# Reading an antibody interface with profilin

A glutamate on a surface loop, flanked by antibody arginines, marks this site on a Streptomycetaceae profilin. The binder is an antibody Fv, numbered sequentially along each chain. Every verdict on binding comes from a computed assessment of a modelled structure, not from measurement.

Target sequence: MSWEPSCEGIVQSTPGVDAVFLADLSGSLYGTSDAAHWHPSPQETKEIVQTVRDPEATPRLAVQGENYALTARQDDTVIGKKDDKAIVAVATNKIVIVARVDENAAPQALRKLQTYAAENAS

Starting design: VH: EVQLVQSGAEVKKPGESLKISCKGSGYSSTDGRMGWVRQMPGKGLEWMGIINMDLDFTRYSPSFQGQVTISADKSITTAYLQWSSLKASDTAMYYCARRERRGINTFDYWGQGTLVTVSS VL: DIVMTQTPLSSPVTLGQPASISCRSSQSLEMELGQTFLSWLQQRPGQPPRLLIYKASNRLSGVPDRFSGSGAGTDFTLKISRVEAEDVGVYYCMQALQVPRTFGGGTKVEIK

Backbone model:
């Protein structure tokens, strides 16, 4: 199943979000809205999933070698920041949704991603 | 209901190996995060490390890295703490505790403890 | 490591009177979104630790309402509004923001 239309749909419908990827809970990438600039390695994906799903994991939030420092954690959600950009990651029982956002849009993006996750976590 | 049941008390000599266990029940397998805490006689609590059975990784306190091995058998929701060669200074009470990862987001259920006594 | 400092070390209290326990961390235990990674544990004589308060101020279900937690940043307080005989034991604060997880040194509450 291709998840790329879902990633593109989230970007288009969510102000301040410029890229999204989806992965399963083992860290395997389902798809990305920006293969050139938002394409994690398998190791990066696994580490993001571990960071989101386990507060005991070493926090590691990197995509294409760009590291985001963990600044917020609530339930199955993390926010990391680098310069004027943020990474927002939300997990469900089946998938993780990972967005690159403008730093000041992170709270709004979080709410939208949580809504998407709730609607698609069946 | 959530329960953590630890293996029974141990009396050992220096140099012997030991593996103690903590079996969890009454919760989802996705919450298989089991920490170990040492309490030396008359002393406070020290976090030793934790294993995540679901994501299959282990983390150690720097003070205990290389001193013990934390492992698990997720098919029976059991975590283990083991020593290859016990020292008298390992005499202590050892607790397991479950890390809840969402709403509470701390160690919410604790085992009854396993007393380990190491003496000549 | 985050150092957790508890005071007092011992708190002898007359039955029915309040007790107050302080915990100070060497760095802030708060993240953005208002999450505070501070909890309080009770250890009665001869028993394992028991969680009382999580996220600085939230009482775990089944914990009597005479227990309350407060504080933010680096400064936290556990209060027992009226001490009962069953409240005798050692109380620990614990941070879960960073590995290693660290505990305060403990405060012994006892009836005088």
């Amino acid at each position: 199943m291709s998840w790329e239309p879902s990633c593109e749909g989230i970007v288009q419908s969510t102000p301040g979000v410029d890229a999204v990827f989806l992965a399963d809970l083992s860290g395997s990438l389902y798809g990305t809205s920006d293969a050139a600039h938002w394409h994690p390695s398998p190791q990066e994906t696994k580490e993001i999933v571990q960071t989101v799903r386990d507060p005991e994991a070493t926090p590691r939030l990197a995509v294409q070698g760009e590291n985001y420092a963990l600044t917020a954690r609530q339930d199955d959600t993390v926010i990391g920041k680098k310069d004027d950009k943020a990474i927002v990651a939300v997990a469900t029982n089946k998938i993780v949704i990972v967005a690159r956002v403008d730093e000041n849009a992170a709270p709004q993006a979080l709410r939208k991603l949580q809504t998407y996750a709730a609607e698609n976590a069946s | 209901e959530v329960q953590l049941v630890q293996s029974g008390a141990e009396v050992k000599k220096p140099g012997e190996s030991l593996k103690i266990s903590c079996k969890g029940s009454g919760y989802s397998s996705t919450d298989g995060r089991m920490g170990w805490v040492r309490q030396m006689p008359g002393k406070g609590l020290e976090w030793m490390g934790i294993i995540n059975m679901d994501l299959d990784f282990t983390r150690y306190s720097p003070s205990f890295q290389g001193q013990v091995t934390i492992s698990a058998d997720k098919s029976i929701t059991t975590a283990y703490l083991q020593w290859s060669s016990l020292k008298a200074s390992d005499t202590a009470m050892y607790y397991c505790a479950r890390r809840e990862r969402r709403g509470i987001n701390t160690f919410d259920y604790w085992g009854q403890g396993t007393l380990v006594t190491v003496s000549s | 490591d985050i150092v957790m400092t508890q005071t007092p070390l011992s708190s002898p209290v007359t039955l029915g009177q309040p007790a107050s326990i302080s915990c100070r961390s060497s760095q802030s235990l708060e993240m953005e979104l208002g999450q505070t990674f501070l909890s309080w544990l009770q250890q009665r004589p001869g028993q394992p630790p028991r969680l009382l308060i999580y996220k600085a101020s939230n009482r775990l279900s089944g914990v009597p309402d005479r227990f309350s937690g407060s504080g933010a940043g680096t400064d936290f307080t556990l209060k027992i509004s009226r001490v009962e005989a069953e409240d005798v034991g050692v109380y620990y604060c614990m941070q879960a923001l960073q590995v290693p997880r660290t505990f305060g040194g403990g405060t012994k509450v006892e009836i005088k």

That glutamate is target E56. Each variant is made from, and compared with, the template, meaning the best design so far.

## 1. Heavy-chain R33→H/R59→D

Q: R33 forms a salt bridge with target D54, and R59 hydrogen-bonds to target T58 and the E56 backbone. What happens with histidine and aspartate?

A: Predicted binding is greatly reduced, and no reliable pose emerges. Losing positive charges and adding an acid probably suits this acidic loop poorly.

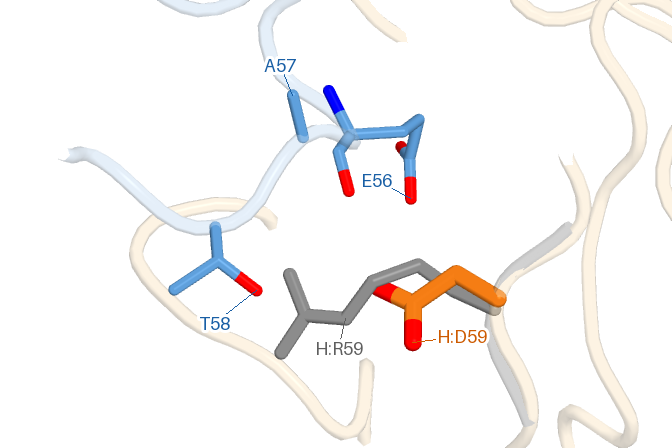
Heavy-chain R59→D overlaid on the template pose, with the old side chain gray, the new orange, and target E56, A57 and T58 blue. These views use one predicted model apiece and draw its polar contacts as dashes; the text counts only contacts that most of the models share.

## 2. Heavy-chain R33→K

Q: Besides pairing with target D54, R33 hydrogen-bonds to the target R53 backbone. How does lysine compare?

A: It is predicted to bind more weakly, with uncertain placement. Charge alone seems insufficient without arginine's branched hydrogen-bonding tip.

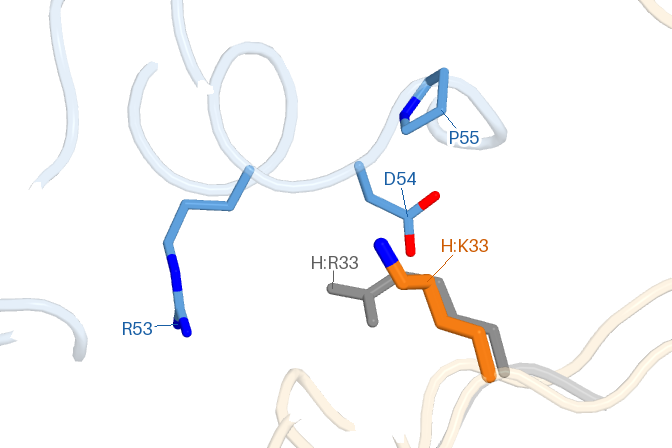
Heavy-chain R33→K near target R53, D54 and P55.

## 3. Light-chain R101→Y

Q: This arginine pairs with target E56 and hydrogen-bonds to the target P55 backbone. What does tyrosine do?

A: The swap is predicted to improve binding and joins the template. Tyrosine lies against target E56 and hydrogen-bonds to it, while heavy-chain R33 shifts its salt bridge from target D54 to E56. The glutamate may prefer this mix of neutral and charged partners.

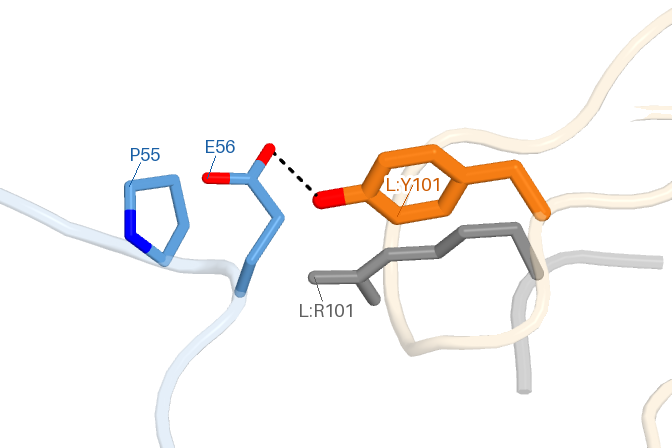
Light-chain R101→Y beside target P55 and E56.

## 4. Heavy-chain R99→H / light-chain F37→E

Q: R99 forms a salt bridge with target E56, and F37 grazes target R73. How do histidine and glutamate fare?

A: They are predicted to impair binding severely, leaving no dependable pose. Short, mostly neutral histidine probably cannot keep the bridge, though either swap could be responsible.

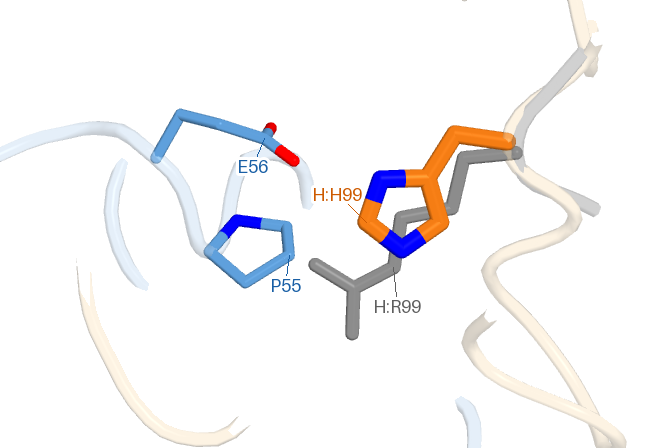
Heavy-chain R99→H overlaid on the template pose near target P55 and E56.

## 5. Heavy-chain I50→Y/N52→R

Q: I50 rests against target E56, while N52 brushes target R53 and D54. What follows when both grow?

A: The variant is predicted to bind far more weakly and has no settled placement. Crowding against the loop is a plausible cause.

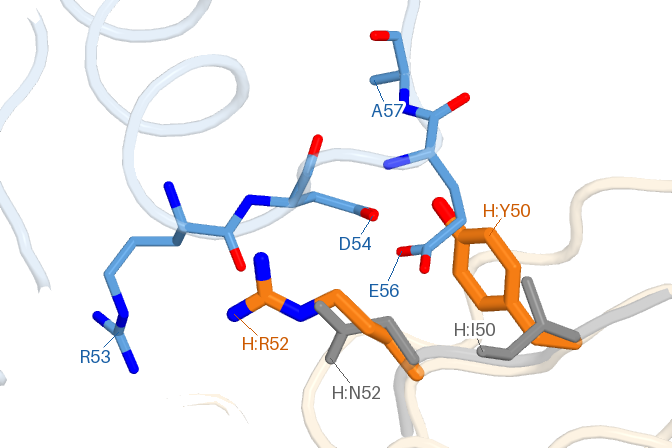
Heavy-chain I50→Y/N52→R overlaid on the template pose near target R53, D54 and E56.

## 6. Heavy-chain R102→K / light-chain M31→Y

Q: R102 pairs with target D76, and M31 lies across target L70, A72 and R73. What do lysine and tyrosine bring?

A: Predicted binding is sharply reduced, without a trustworthy pose. A rigid ring may fit worse than flexible methionine, but the swaps are not separated here.

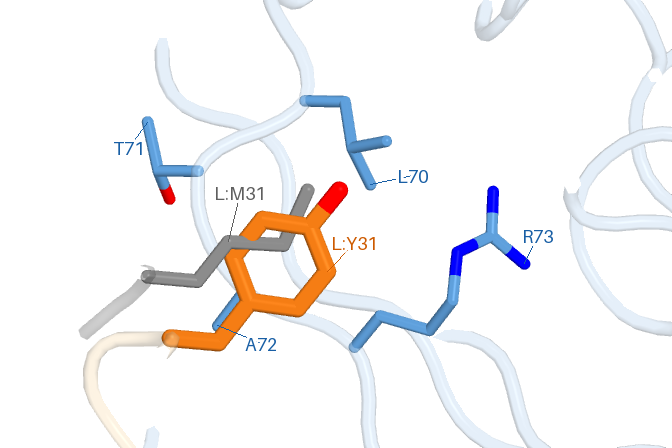
Light-chain M31→Y beside target L70 through R73.

## 7. Heavy-chain N52→F/R101→K

Q: N52 skims target R53 and D54, while R101 pairs with target D76 near the like-charged target R53. How do phenylalanine and lysine compare?

A: Together they are predicted to impair binding greatly, and the pose is unresolved. Bulk beside the polar loop, lysine's shorter reach, or both could explain this.

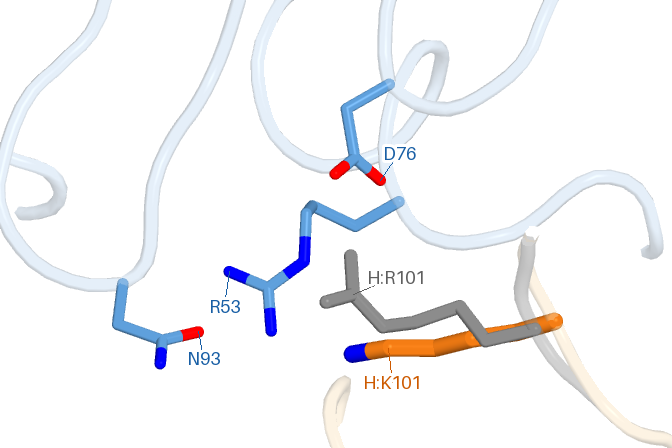
Heavy-chain R101→K overlaid on the template pose near target R53, D76 and N93.

## 8. Light-chain M31→Q

Q: M31 contacts target L70, A72 and R73. What does a polar side chain of similar length do?

A: Predicted binding is essentially unchanged, so the template keeps methionine. Glutamine retains contact with target A72 and hydrogen-bonds to the target R73 backbone, perhaps offsetting lost packing.

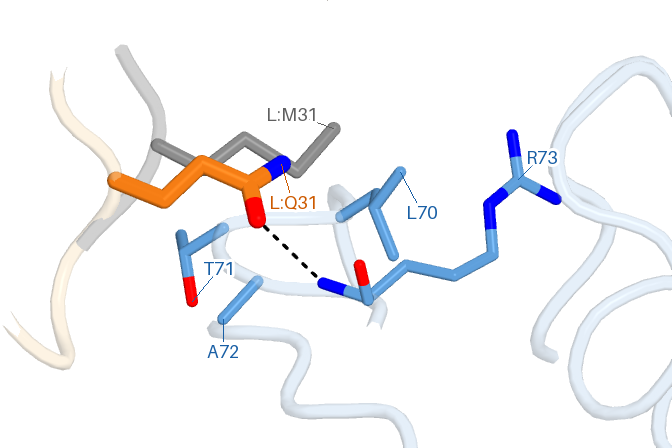
Light-chain M31→Q beside target L70 through R73.

## 9. Light-chain L33→I

Q: L33 sits against target A72. How does its isomer fare?

A: Isoleucine is predicted to bind much more weakly, with no reliable placement. Branching nearer the backbone may disturb the fit, but the contacts do not explain so large an effect.

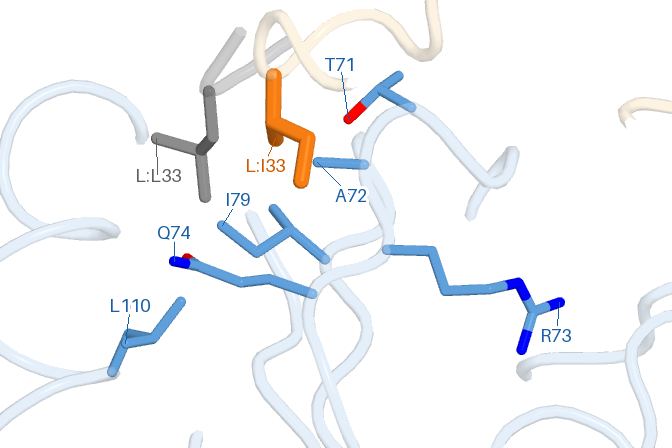
Light-chain L33→I overlaid on the template pose near target A72, I79 and L110.

## 10. Heavy-chain R101→G

Q: This arginine pairs with target D76 but lies close to positive target R53. What does removing its side chain do?

A: Predicted binding is reduced. Glycine only grazes target D75, suggesting that the lost salt bridge outweighs any relief from repulsion.

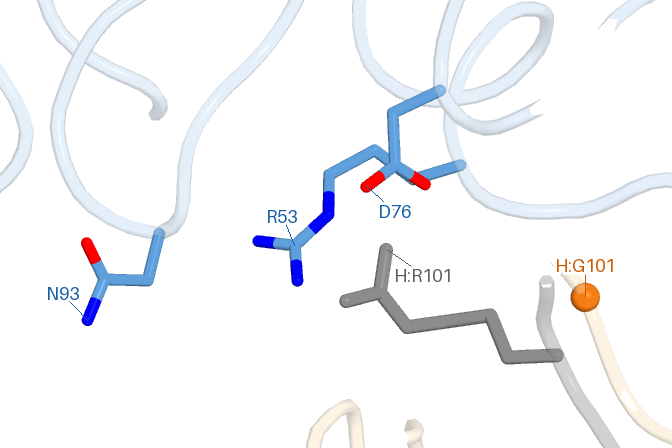
Heavy-chain R101→G near target R53, D76 and N93.

## 11. Heavy-chain I50→P/G103→N

Q: I50 contacts target E56, and G103 lightly touches target D75. What happens with proline and asparagine?

A: The pair is predicted to impair binding heavily, and no clear pose remains. Both swaps restrict the backbone, so either might distort the binding surface.

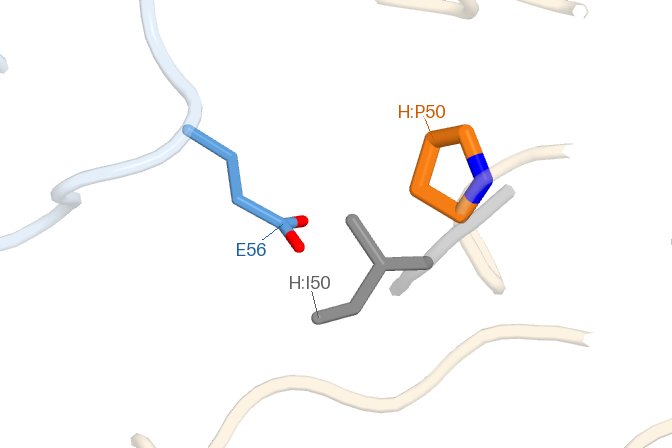
Heavy-chain I50→P beside target E56.

## 12. Heavy-chain R33→Q / light-chain Y101→A

Q: Both residues contact target E56, R33 through a salt bridge and Y101 through a hydrogen bond. How do glutamine and alanine fare?

A: This variant is predicted to bind far more weakly, with uncertain placement. The glutamate probably loses two partners at once.

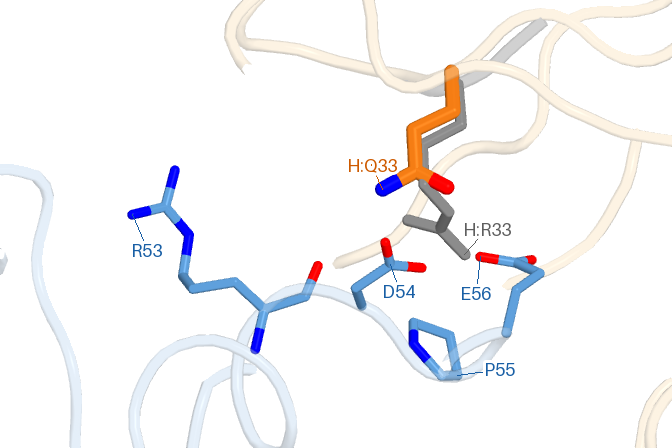
Heavy-chain R33→Q overlaid on the template pose near target R53 through E56.

## 13. Light-chain M31→E

Q: M31 touches target L70, A72 and the positive R73. What does an acid do here?

A: Predicted binding is greatly reduced, and the pose is doubtful. Since similarly shaped glutamine is tolerated, negative charge is the likely problem, despite the nearby arginine.

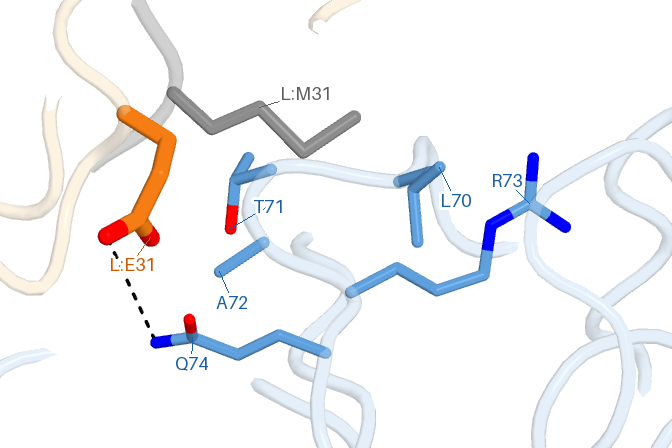
Light-chain M31→E beside target L70 through Q74.

## 14. Heavy-chain E100→P/R102→K

Q: E100 has no lasting target contact, while R102 pairs with target D76. What follows with proline and lysine?

A: The variant is predicted to bind much more tightly and becomes the template. Lysine trades the salt bridge for packing against target D75. The heavy-chain G103 backbone gains a hydrogen bond to target D75, and heavy-chain N52 regains one to target D54. Proline makes no steady contact but may shape the loop favorably. Neither swap earns sole credit, and the same lysine in variant 6 suggests that context matters.

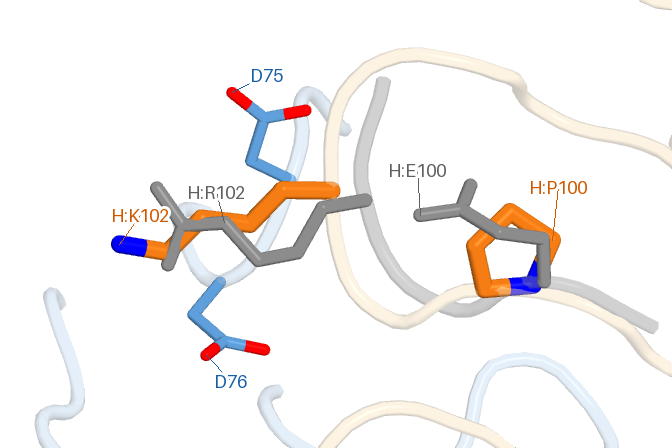
Heavy-chain E100→P/R102→K near target D75 and D76.

## 15. Heavy-chain I50→L

Q: I50 leans on target E56. How does leucine compare?

A: The swap is predicted to impair binding. Leucine still touches target E56, but heavy-chain F57 no longer does, and heavy-chain N52 loses its hydrogen bond to target D54. The altered branching may displace these neighbors.

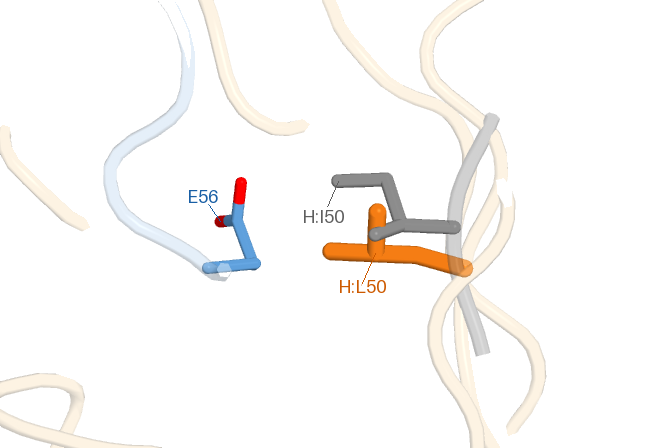
Heavy-chain I50→L beside target E56.

## 16. Light-chain E32→D/Q35→E

Q: E32 pairs with target K81 and shares a backbone hydrogen bond with target T71, while Q35 rests on target Q74. What do aspartate and glutamate bring?

A: Predicted binding is improved, and both swaps enter the template. Aspartate preserves those contacts, glutamate only brushes target R73 and Q74, and heavy-chain R101 gains packing against target R53. Attraction to target R73 might help, but the contacts offer no clear explanation.

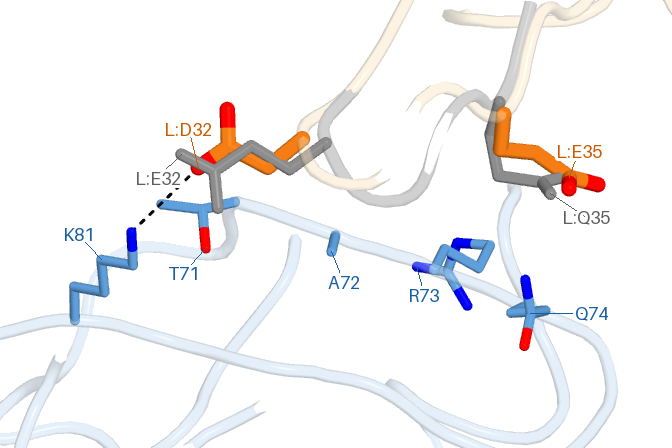
Light-chain E32→D/Q35→E near target T71, R73, Q74 and K81.

## What the predictions favor

Variant 16 is the best overall and is predicted to bind much more tightly than the start. It carries heavy-chain E100→P/R102→K and light-chain E32→D/Q35→E/R101→Y.

Final design: VH: EVQLVQSGAEVKKPGESLKISCKGSGYSSTDGRMGWVRQMPGKGLEWMGIINMDLDFTRYSPSFQGQVTISADKSITTAYLQWSSLKASDTAMYYCARRPRKGINTFDYWGQGTLVTVSS VL: DIVMTQTPLSSPVTLGQPASISCRSSQSLEMDLGETFLSWLQQRPGQPPRLLIYKASNRLSGVPDRFSGSGAGTDFTLKISRVEAEDVGVYYCMQALQVPYTFGGGTKVEIK

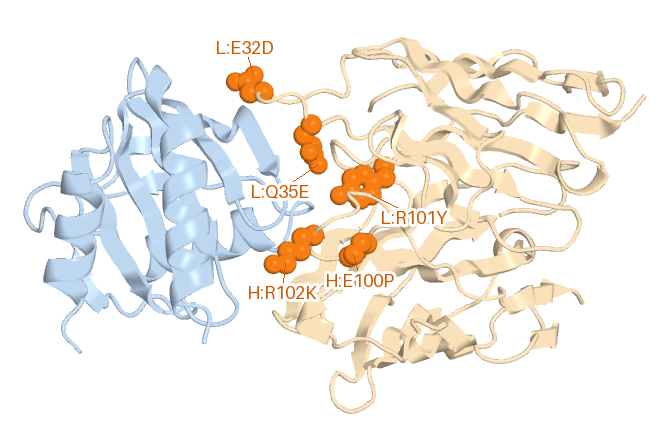
The final complex, with the target pale blue, the binder pale orange and side chains changed from the start as orange spheres.

Around target D54 and E56, the predictions favor arginines at heavy-chain 33, 59 and 99, isoleucine at heavy-chain 50, asparagine at heavy-chain 52 and tyrosine at light-chain 101. Evidence for heavy-chain 52, 59 and 99 rests on contacts and paired swaps. Near target D75 and D76, they favor heavy-chain R101 between proline and lysine, followed by glycine.

Along the target strand from L70 to Q74, they favor flexible, neutral methionine or glutamine at light-chain 31, an acid at light-chain 32 facing target K81, and leucine at light-chain 33.

They disfavor replacing heavy-chain R33, removing the heavy-chain R101 side chain, enlarging heavy-chain 50 and 52 together, and placing an acid at light-chain 31. Even exchanging leucine and isoleucine at heavy-chain 50 or light-chain 33 is predicted to impair binding.